# Fitting a helical minibinder to a clostridial HAD-IB hydrolase

A binder at this site has to cover a largely nonpolar helical surface while accommodating the charged groups beside it. Leucine, isoleucine and valine side chains stand among small alanines and glycines, with an aspartate and a lysine close by. The target is a HAD-IB family hydrolase from Clostridia, possibly a single domain of it, and the binder is a 75-residue minibinder.

Target sequence: MLSVVKNADFKSPEGFILQKSYALFDFDGTLRKGDSIVSLCLYAHRRKLCTTGQLLKGIAYAAGYGLHLCSAERAKAAALCWMKGRLVPEVEAFSMDFCLHVLAPQLYPEGLKALRQEQARGASVLLITASPSFYLEPLETMLGVEAVIGTRMNVDDRERYTGDICGDNCRGVQKPLRLAEYLAARGDRLDYDTSSAYGDSASDLNMLELCARQVGVNPKPKLRKALEGRKNAEIVHWAPPEKE

Starting binder sequence: MDNEFLEQIYEELLEEYKEEFKEFLKKKGMRYEDFMKEYEEKRKKGGPERKLAEKKFAKILYELGEFLEEEEKKK

Predicted structure:
Amino acid sequence: MLSVVKNADFKSPEGFILQKSYALFDFDGTLRKGDSIVSLCLYAHRRKLCTTGQLLKGIAYAAGYGLHLCSAERAKAAALCWMKGRLVPEVEAFSMDFCLHVLAPQLYPEGLKALRQEQARGASVLLITASPSFYLEPLETMLGVEAVIGTRMNVDDRERYTGDICGDNCRGVQKPLRLAEYLAARGDRLDYDTSSAYGDSASDLNMLELCARQVGVNPKPKLRKALEGRKNAEIVHWAPPEKE
Amino acid sequence: MDNEFLEQIYEELLEEYKEEFKEFLKKKGMRYEDFMKEYEEKRKKGGPERKLAEKKFAKILYELGEFLEEEEKKK
């Protein structure tokens, strides 16, 4: 006699996975003008965490990266060499100070409005960025962002930063991969049809294409061209906060 | 990659660290005013001249950083 077929045996595996509306934001160039790592290093110098020599070499490597003379990984390591050997809690305290006094005042007002509109419609907001996540994590509380998914930095077995990237730069194809990792750990799935993504460069296309609504923010030429003609894409132009 | 990143570096460096830059240029036999005039002119022209000017600027910053780190090693 064959085994009895029961209704409970026909459950879909997806019956236990929640589909959610997400709003995915790149950070640099999207929620604020420019790259936050430059602002971070300037602030670290003001706070005496970074020598003038370290700052200038880091800036030179960042310029070298922008001129295609070195890798992003090498430029980040040079820019963050002042972190080597510092304890995680020390860097966390500095990161909170940095977000409060530097990053939050620099956010595009229209970007913050868009972020709030996504929250108001019930979407979970994620920042997905090539920037090191350690100094952006305070924004989770400050902006009500569910998580910051960014480039990880190595911490040694004494809870000190090594100054090196852990794993891959969170850019391009790494953004969907890191998002998939995040969602799997939570048992969640992104609902394509009700999700939105915001970016400023062609390296954001892999992230943008995860969502039905695709927003180019002050898009660089290659991204602008890629979005033109897409029915569900839009281009916006956001301005920095006005100075008093 | 885009050149707005380099623009941010230039603007913030001049805002914050002008005197260190001036003194280093002086040590290399250069006048800040002449260097900045040439840089600004080539930056506005765009194209290959802009890229060369940006490379020269980045090289000078790197050399200054190297010099200052070498001074620290003597401690």
């Amino acid at each position: 006699m064959l085994s009895v077929v029961k209704n409970a045996d026909f459950k879909s595996p997806e019956g236990f996975i929640l589909q959610k509306s997400y709003a995915l934001f790149d950070f640099d160039g999207t929620l604020r003008k420019g790259d936050s790592i430059v602002s971070l290093c300037l602030y670290a110098h003001r706070r005496k965490l970074c020598t003038t020599g370290q700052l200038l070499k880091g800036i030179a490597y960042a310029a070298g990266y922008g001129l295609h003379l070195c890798s992003a990984e090498r430029a980040k390591a040079a820019a963050l060499c002042w972190m080597k050997g510092r304890l995680v809690p020390e860097v966390e305290a500095f990161s909170m100070d940095f977000c409060l006094h530097v990053l939050a005042p620099q956010l595009y007002p229209e970007g913050l409005k868009a972020l709030r509109q996504e929250q108001a419609r019930g979407a979970s907001v994620l920042l997905i960025t090539a920037s090191p996540s350690f100094y952006l994590e305070p924004l989770e509380t400050m902006l009500g962002v569910e998580a910051v998914i960014g480039t990880r930095m190595n911490v040694d077995d004494r809870e000190r930063y090594t100054g090196d990237i852990c794993g891959d730069n969170c850019r391009g194809v790494q953004k969907p991969l890191r998002l998939a990792e995040y969602l799997a750990a939570r048992g969640d799935r992104l609902d394509y049809d009700t999700s939105s993504a915001y970016g400023d460069s062609a390296s954001d296309l892999n992230m943008l294409e995860l969502c039905a609504r695709q927003v180019g923010v002050n898009p660089k030429p290659k991204l602008r061209k890629a979005l033109e003609g897409r029915k569900n894409a839009e281009i916006v132009h956001w301005a920095p906060p006005e100075k008093e | 990659m885009d050149n707005e990143f380099l623009e941010q570096i230039y603007e913030e460096l001049l805002e914050e660290y002008k005197e260190e830059f001036k003194e280093f240029l002086k040590k290399k036999g250069m006048r800040y005013e002449d260097f900045m005039k040439e840089y600004e002119e080539k930056r506005k022209k765009g194209g290959p001249e802009r890229k060369l000017a940006e490379k020269k600027f980045a090289k000078i910053l790197y050399e200054l950083g190297e010099f200052l780190e070498e001074e620290e090693k003597k401690k």

All structures and binding outcomes here are computed rather than measured. Each round mutates the best design so far, called the parent, and is compared with it.

## Helix 3 around target Lys57

In round 1, a variant with asparagine in place of Gly65 is compared with the parent, and its predicted binding is worse. Gly65, on binder helix 3, lightly brushes target Gly53, Leu56 and Lys57, whereas the variant cannot be placed reliably on the target. The helices may approach too closely here to admit an asparagine side chain.

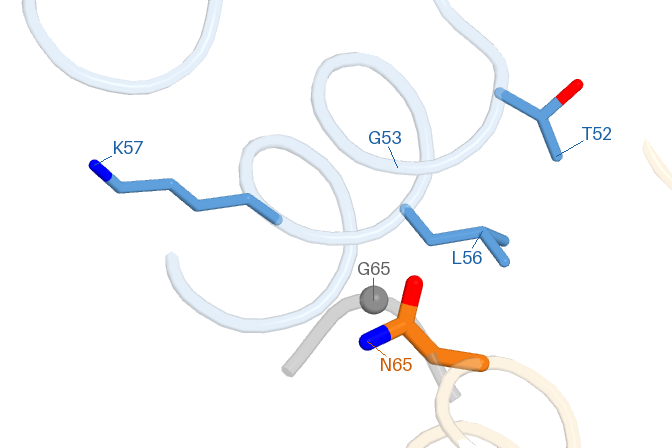
Asparagine in place of binder Gly65, with the old residue gray, the new side chain orange and target Thr52, Gly53, Leu56 and Lys57 blue. In every panel, a dashed line is a polar contact in that particular model; the description keeps to bonds found in a majority of the models.

Round 2 tests tryptophan in place of Glu66 with threonine in place of Glu69. The predicted verdict is a loss. Both helix 3 glutamates form salt bridges with target Lys57, and Glu69 also rests against target Gly53. The variant has no dependable bound arrangement. Lost charge pairing is a plausible cause, though the two mutations cannot be separated.

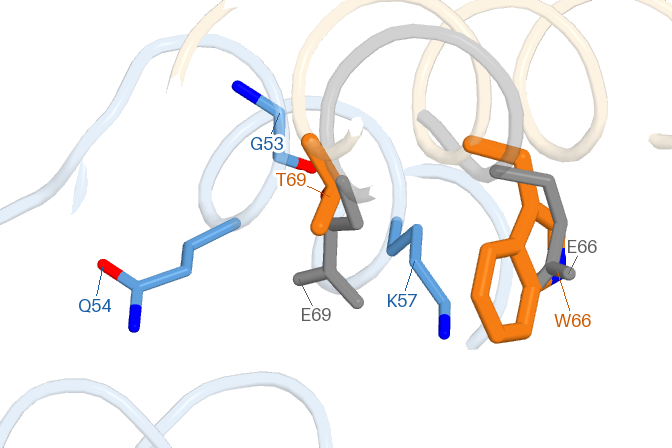
Tryptophan in place of Glu66 and threonine in place of Glu69, overlaid on the parent's pose beside target Gly53, Gln54 and Lys57.

## Side chains along helices 1 and 3

In round 3, leucine in place of Glu12 with arginine in place of Lys55 is likely a wash. On helix 1, Leu12 keeps the contact with target Leu42 and adds Ile59. On helix 3, Arg55 leans on target Leu67, which the lysine only grazes. However, the binder shifts, and its Phe5 and Leu6 lose contacts, perhaps cancelling the additions. The parent stays.

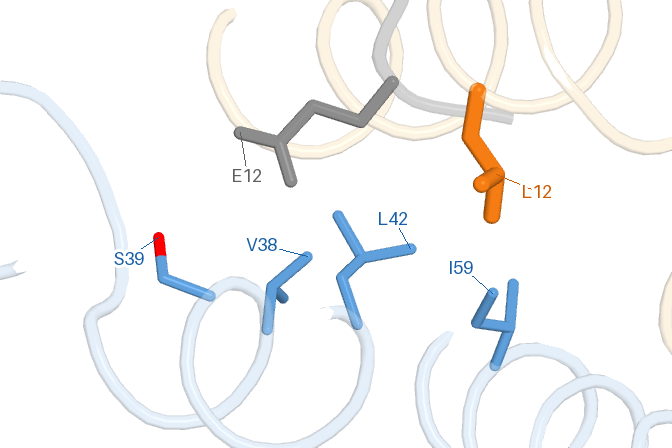
Leucine in place of Glu12, with target Val38, Ser39, Leu42 and Ile59.

By the round 4 prediction, lysine in place of Glu20 appears to be neutral. The helix 1 glutamate has no steady partner on the target, and the lysine only just reaches target Thr52. Tolerance of a charge reversal suggests a position at the solvent-exposed rim.

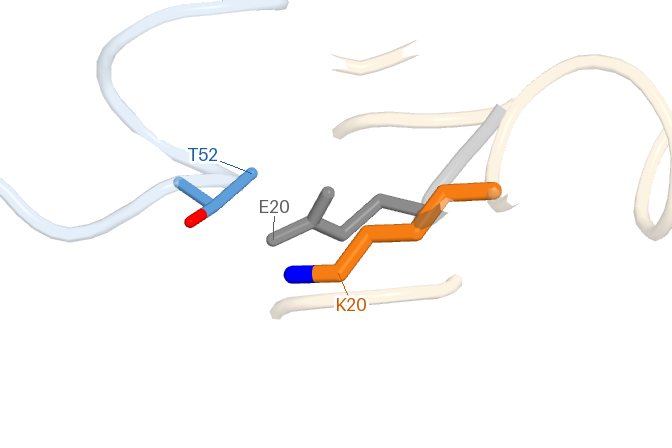
Lysine in place of Glu20, near target Thr52.

Round 5 puts asparagine in place of Tyr62 and alanine in place of Gly65, and the predicted effect is to weaken binding. In the parent, Tyr62 on helix 3 lies across target Lys57, Ala60 and Tyr61, while the variant's placement is uncertain. Losing the broad ring, adding a methyl group where Gly65 nears the target, or both could be responsible.

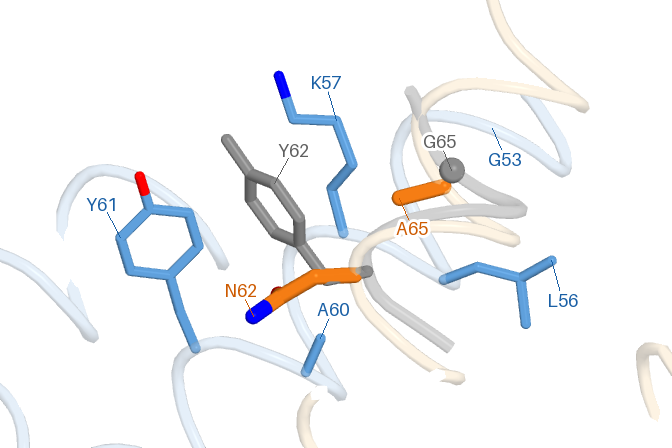
Asparagine in place of Tyr62 and alanine in place of Gly65, overlaid on the parent's pose beside target Gly53, Leu56, Lys57, Ala60 and Tyr61.

In round 6, asparagine in place of Ile9 with alanine in place of Glu69 is weighed against the parent, and computed binding is worse. Ile9 on helix 1 covers target Ala62 and Ala63, while Glu69 pairs with target Lys57. No convincing complex emerges for the variant. A polar amide on a nonpolar patch and a missing salt bridge are both plausible costs. The starting design remains the parent.

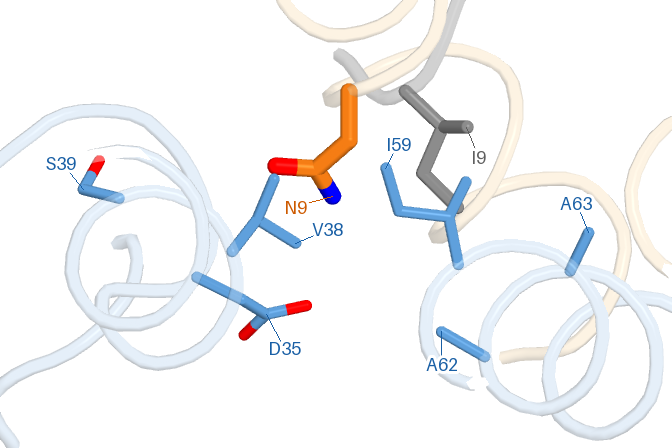
Asparagine in place of Ile9, overlaid on the parent's pose near target Val38, Ile59, Ala62 and Ala63.

Round 7 tests phenylalanine in place of Glu20. The computed verdict is neutral. The ring only skims target Leu56, where the glutamate makes no lasting contact. Binder Leu68 picks up target Leu56, but binder Phe5 and Leu6 give up contacts. Position 20 seems too peripheral to reward a large hydrophobe, and the mutation is dropped.

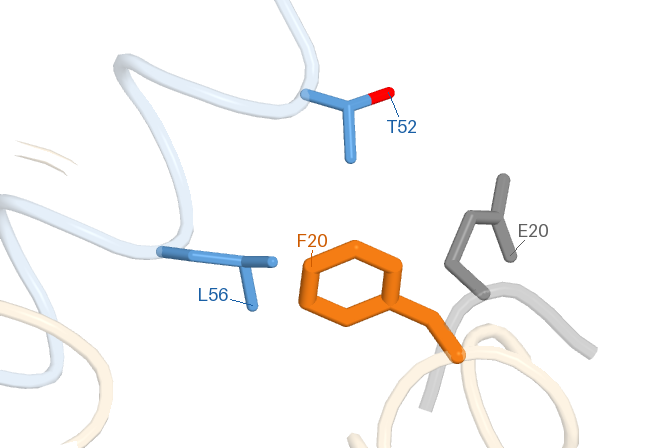
Phenylalanine in place of Glu20, with target Thr52 and Leu56.

## The surfaces near target Asp35 and Leu67

In round 8, glutamate in place of Phe5 is likely a large improvement, and the variant becomes the parent. Phe5, early in helix 1, sits against target Asp35 and Ala62, whereas Glu5 makes only glancing contact with target Gly34 and Asp35. The binder repositions: its Met1 meets target Val38, its Leu6 meets Ala62 and its Tyr10 meets Ile59. Meanwhile, binder Leu6 leaves target Leu67, and binder Gln8 loses its hydrogen bond to the target Asp35 backbone.

Charge attraction to Asp35 cannot explain the result, since both side chains are acidic. More plausibly, removing the bulky ring lets helix 1 settle better onto the nonpolar surface.

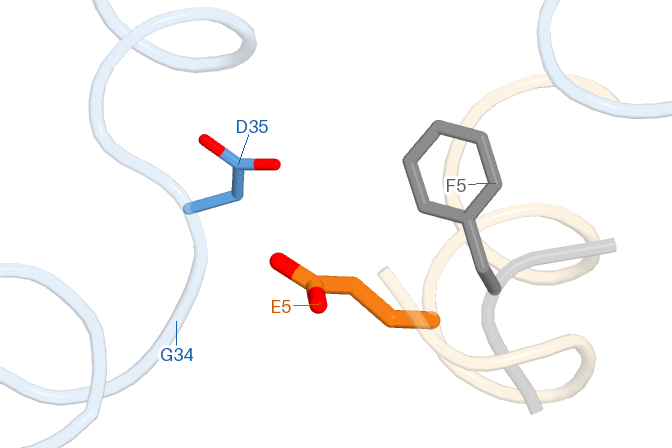
Glutamate in place of Phe5 beside target Gly34 and Asp35, with the old binder overlaid on the new pose.

By the round 9 prediction, leucine in place of Glu54 appears to boost binding, and it is carried forward. Both side chains reach from helix 3 to target Leu67, but leucine offers a hydrophobic partner and probably avoids the cost of partly burying a carboxylate. Helix 1 also adjusts, with binder Leu6 returning to target Leu67 and binder Leu13 moving from target Leu55 to Ile59.

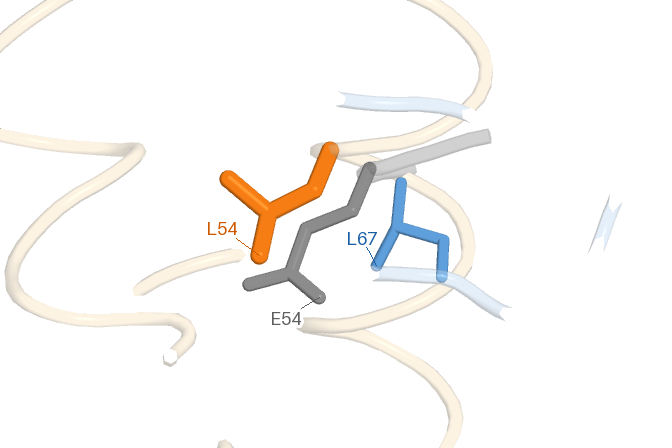
Leucine in place of Glu54 beside target Leu67, with the old binder overlaid on the new pose.

## Helix 1 on and off the contact face

Round 10 puts phenylalanine in place of Leu14, and the expected effect is to weaken binding, so the leucine stays. Neither residue has a steady contact with the target, and the contacts do not explain the result. The larger ring might disturb the binder's own packing.

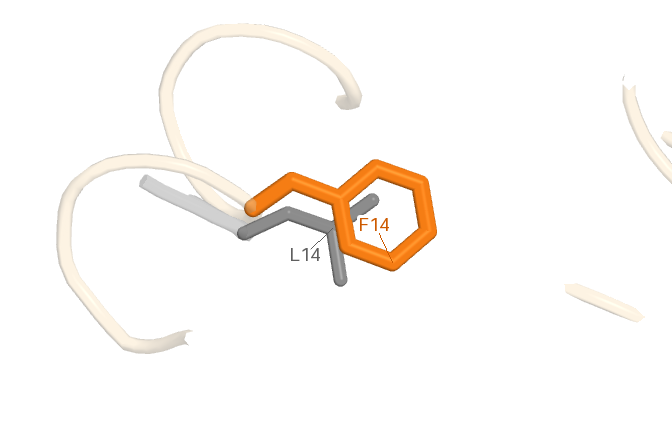
Phenylalanine in place of Leu14, with no target residue close enough to draw.

In round 11, isoleucine in place of Leu6 with aspartate in place of Glu20 is compared with the parent, and predicted binding is better. Both mutations are kept. Ile6 contacts target Ala63 and Leu67 as the leucine does, and position 20 stays clear of the target. Binder Met1 gains contacts with target Asp35 and Ala63. The branching of isoleucine may seat the start of the helix more snugly, but neither mutation can be credited alone.

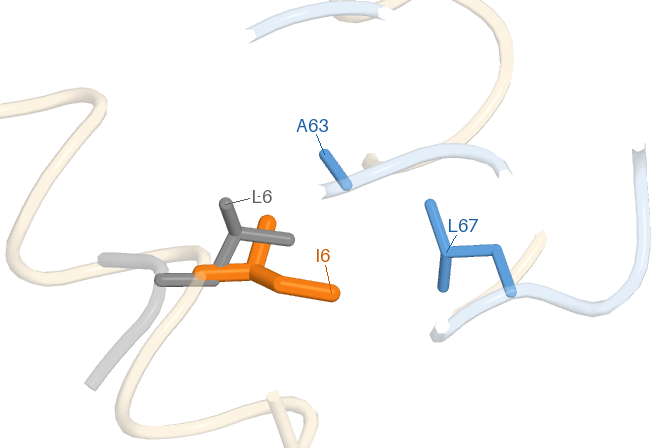
Isoleucine in place of Leu6, with target Ala63 and Leu67.

## From the surface around target Ile59 to a binder loop

Round 12 tests glutamine in place of Leu61. The predicted verdict is a loss, and the parent stands. Leu61 on helix 3 nestles among target Leu56, Ile59 and Ala60, while glutamine keeps only a faint contact with Leu56. Binder Met1 and Ile6 also lose some contacts. An amide is probably a poor match for this hydrocarbon patch, despite its similar size.

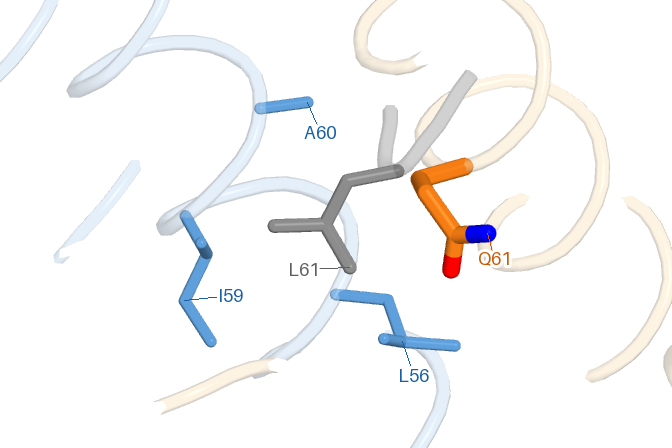
Glutamine in place of Leu61, with target Leu56, Ile59 and Ala60.

In round 13, leucine in place of Tyr10 is likely a wash and is not kept. The helix 1 tyrosine rests on target Ala63, which leucine scarcely reaches. Elsewhere, binder Tyr62 gains target Ala60, while binder Tyr17 and Lys55 lose contacts. The ring at position 10 appears dispensable.

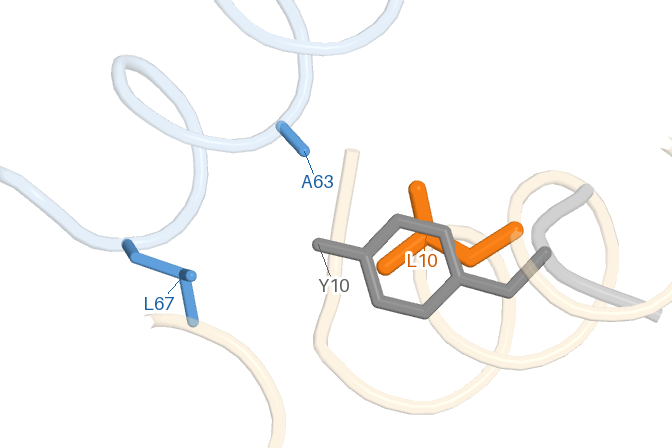
Leucine in place of Tyr10, with target Ala63 and Leu67.

By the round 14 prediction, valine in place of Ile9 appears to be neutral, so isoleucine stays. In this parent, Ile9 touches target Val38 and Ile59, and the shorter valine retains only Val38. Taken with round 6, this hints that nonpolar character matters more than exact size, although the asparagine there comes with a second mutation.

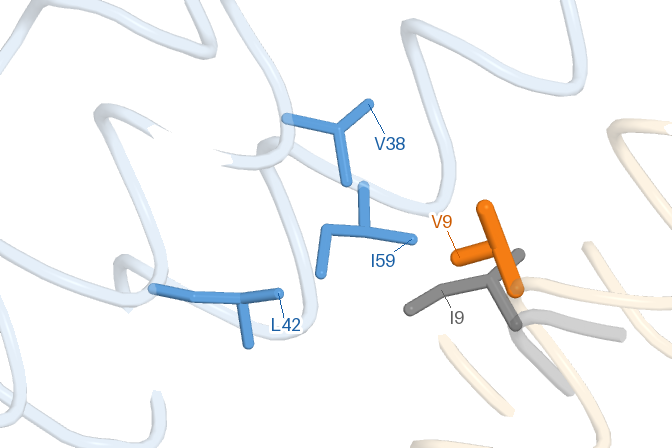
Valine in place of Ile9, with target Val38, Leu42 and Ile59.

Round 15 puts aspartate in place of Arg31, and the computed effect is to leave binding as it is. This binder loop position has no steady target contact with either charge, which probably explains the indifference. The mutation is not adopted.

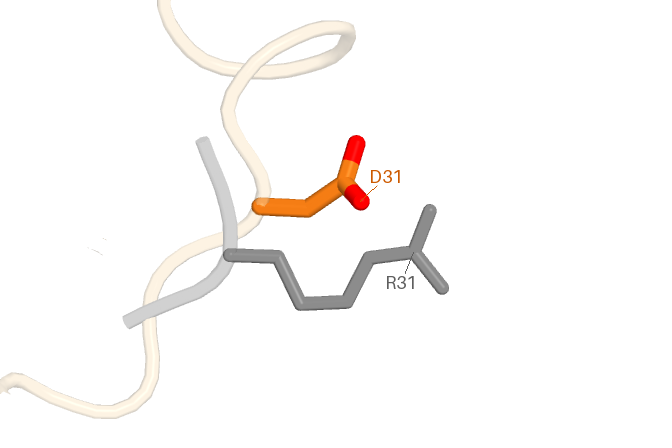
Aspartate in place of Arg31, with no target residue close enough to draw.

## The whole interface

The best design comes from round 11, and its predicted binding is far better than that of the start. It carries glutamate in place of Phe5, isoleucine in place of Leu6, aspartate in place of Glu20 and leucine in place of Glu54.

Final binder sequence: MDNEEIEQIYEELLEEYKEDFKEFLKKKGMRYEDFMKEYEEKRKKGGPERKLALKKFAKILYELGEFLEEEEKKK

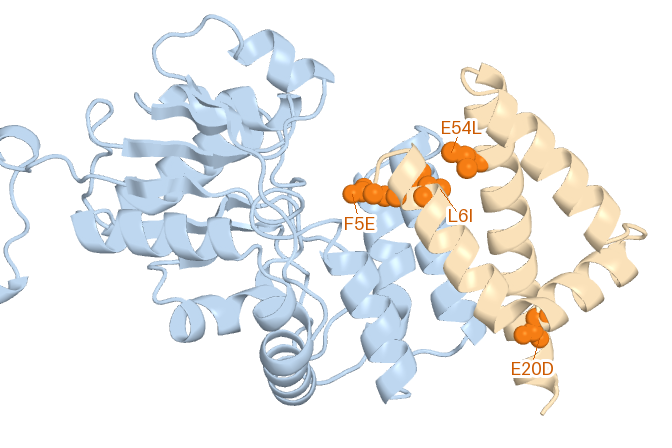
The final complex, with the target pale blue, the binder pale orange and the side chains that differ from the start as orange spheres.

The predictions favor a nonpolar face shared between two binder helices. On helix 1, Ile6 covers target Ala63 and Leu67, Ile9 and Leu13 meet target Ile59, and Tyr17 spans target His45, Thr52, Leu55 and Leu56. Valine serves about as well at position 9. Just before this helix, Met1 lies over target Asp35, Val38, Ala62 and Ala63. On helix 3, leucine is preferred to glutamate at position 54, facing target Leu67, and to glutamine at position 61, facing target Leu56, Ile59 and Ala60.

Near target Lys57, the predictions favor keeping the binder's small Gly65, aromatic Tyr62 and acidic Glu66 and Glu69, though the evidence for the last three comes from paired mutations. At binder position 5, glutamate is strongly preferred to phenylalanine, even with the like charge of target Asp35 nearby. Binder positions 10, 20 and 31 tolerate the substitutions tried. The choices to avoid, by these predictions, are phenylalanine at position 5 or 14, added bulk at position 65, and polar side chains against the target's hydrophobic patches.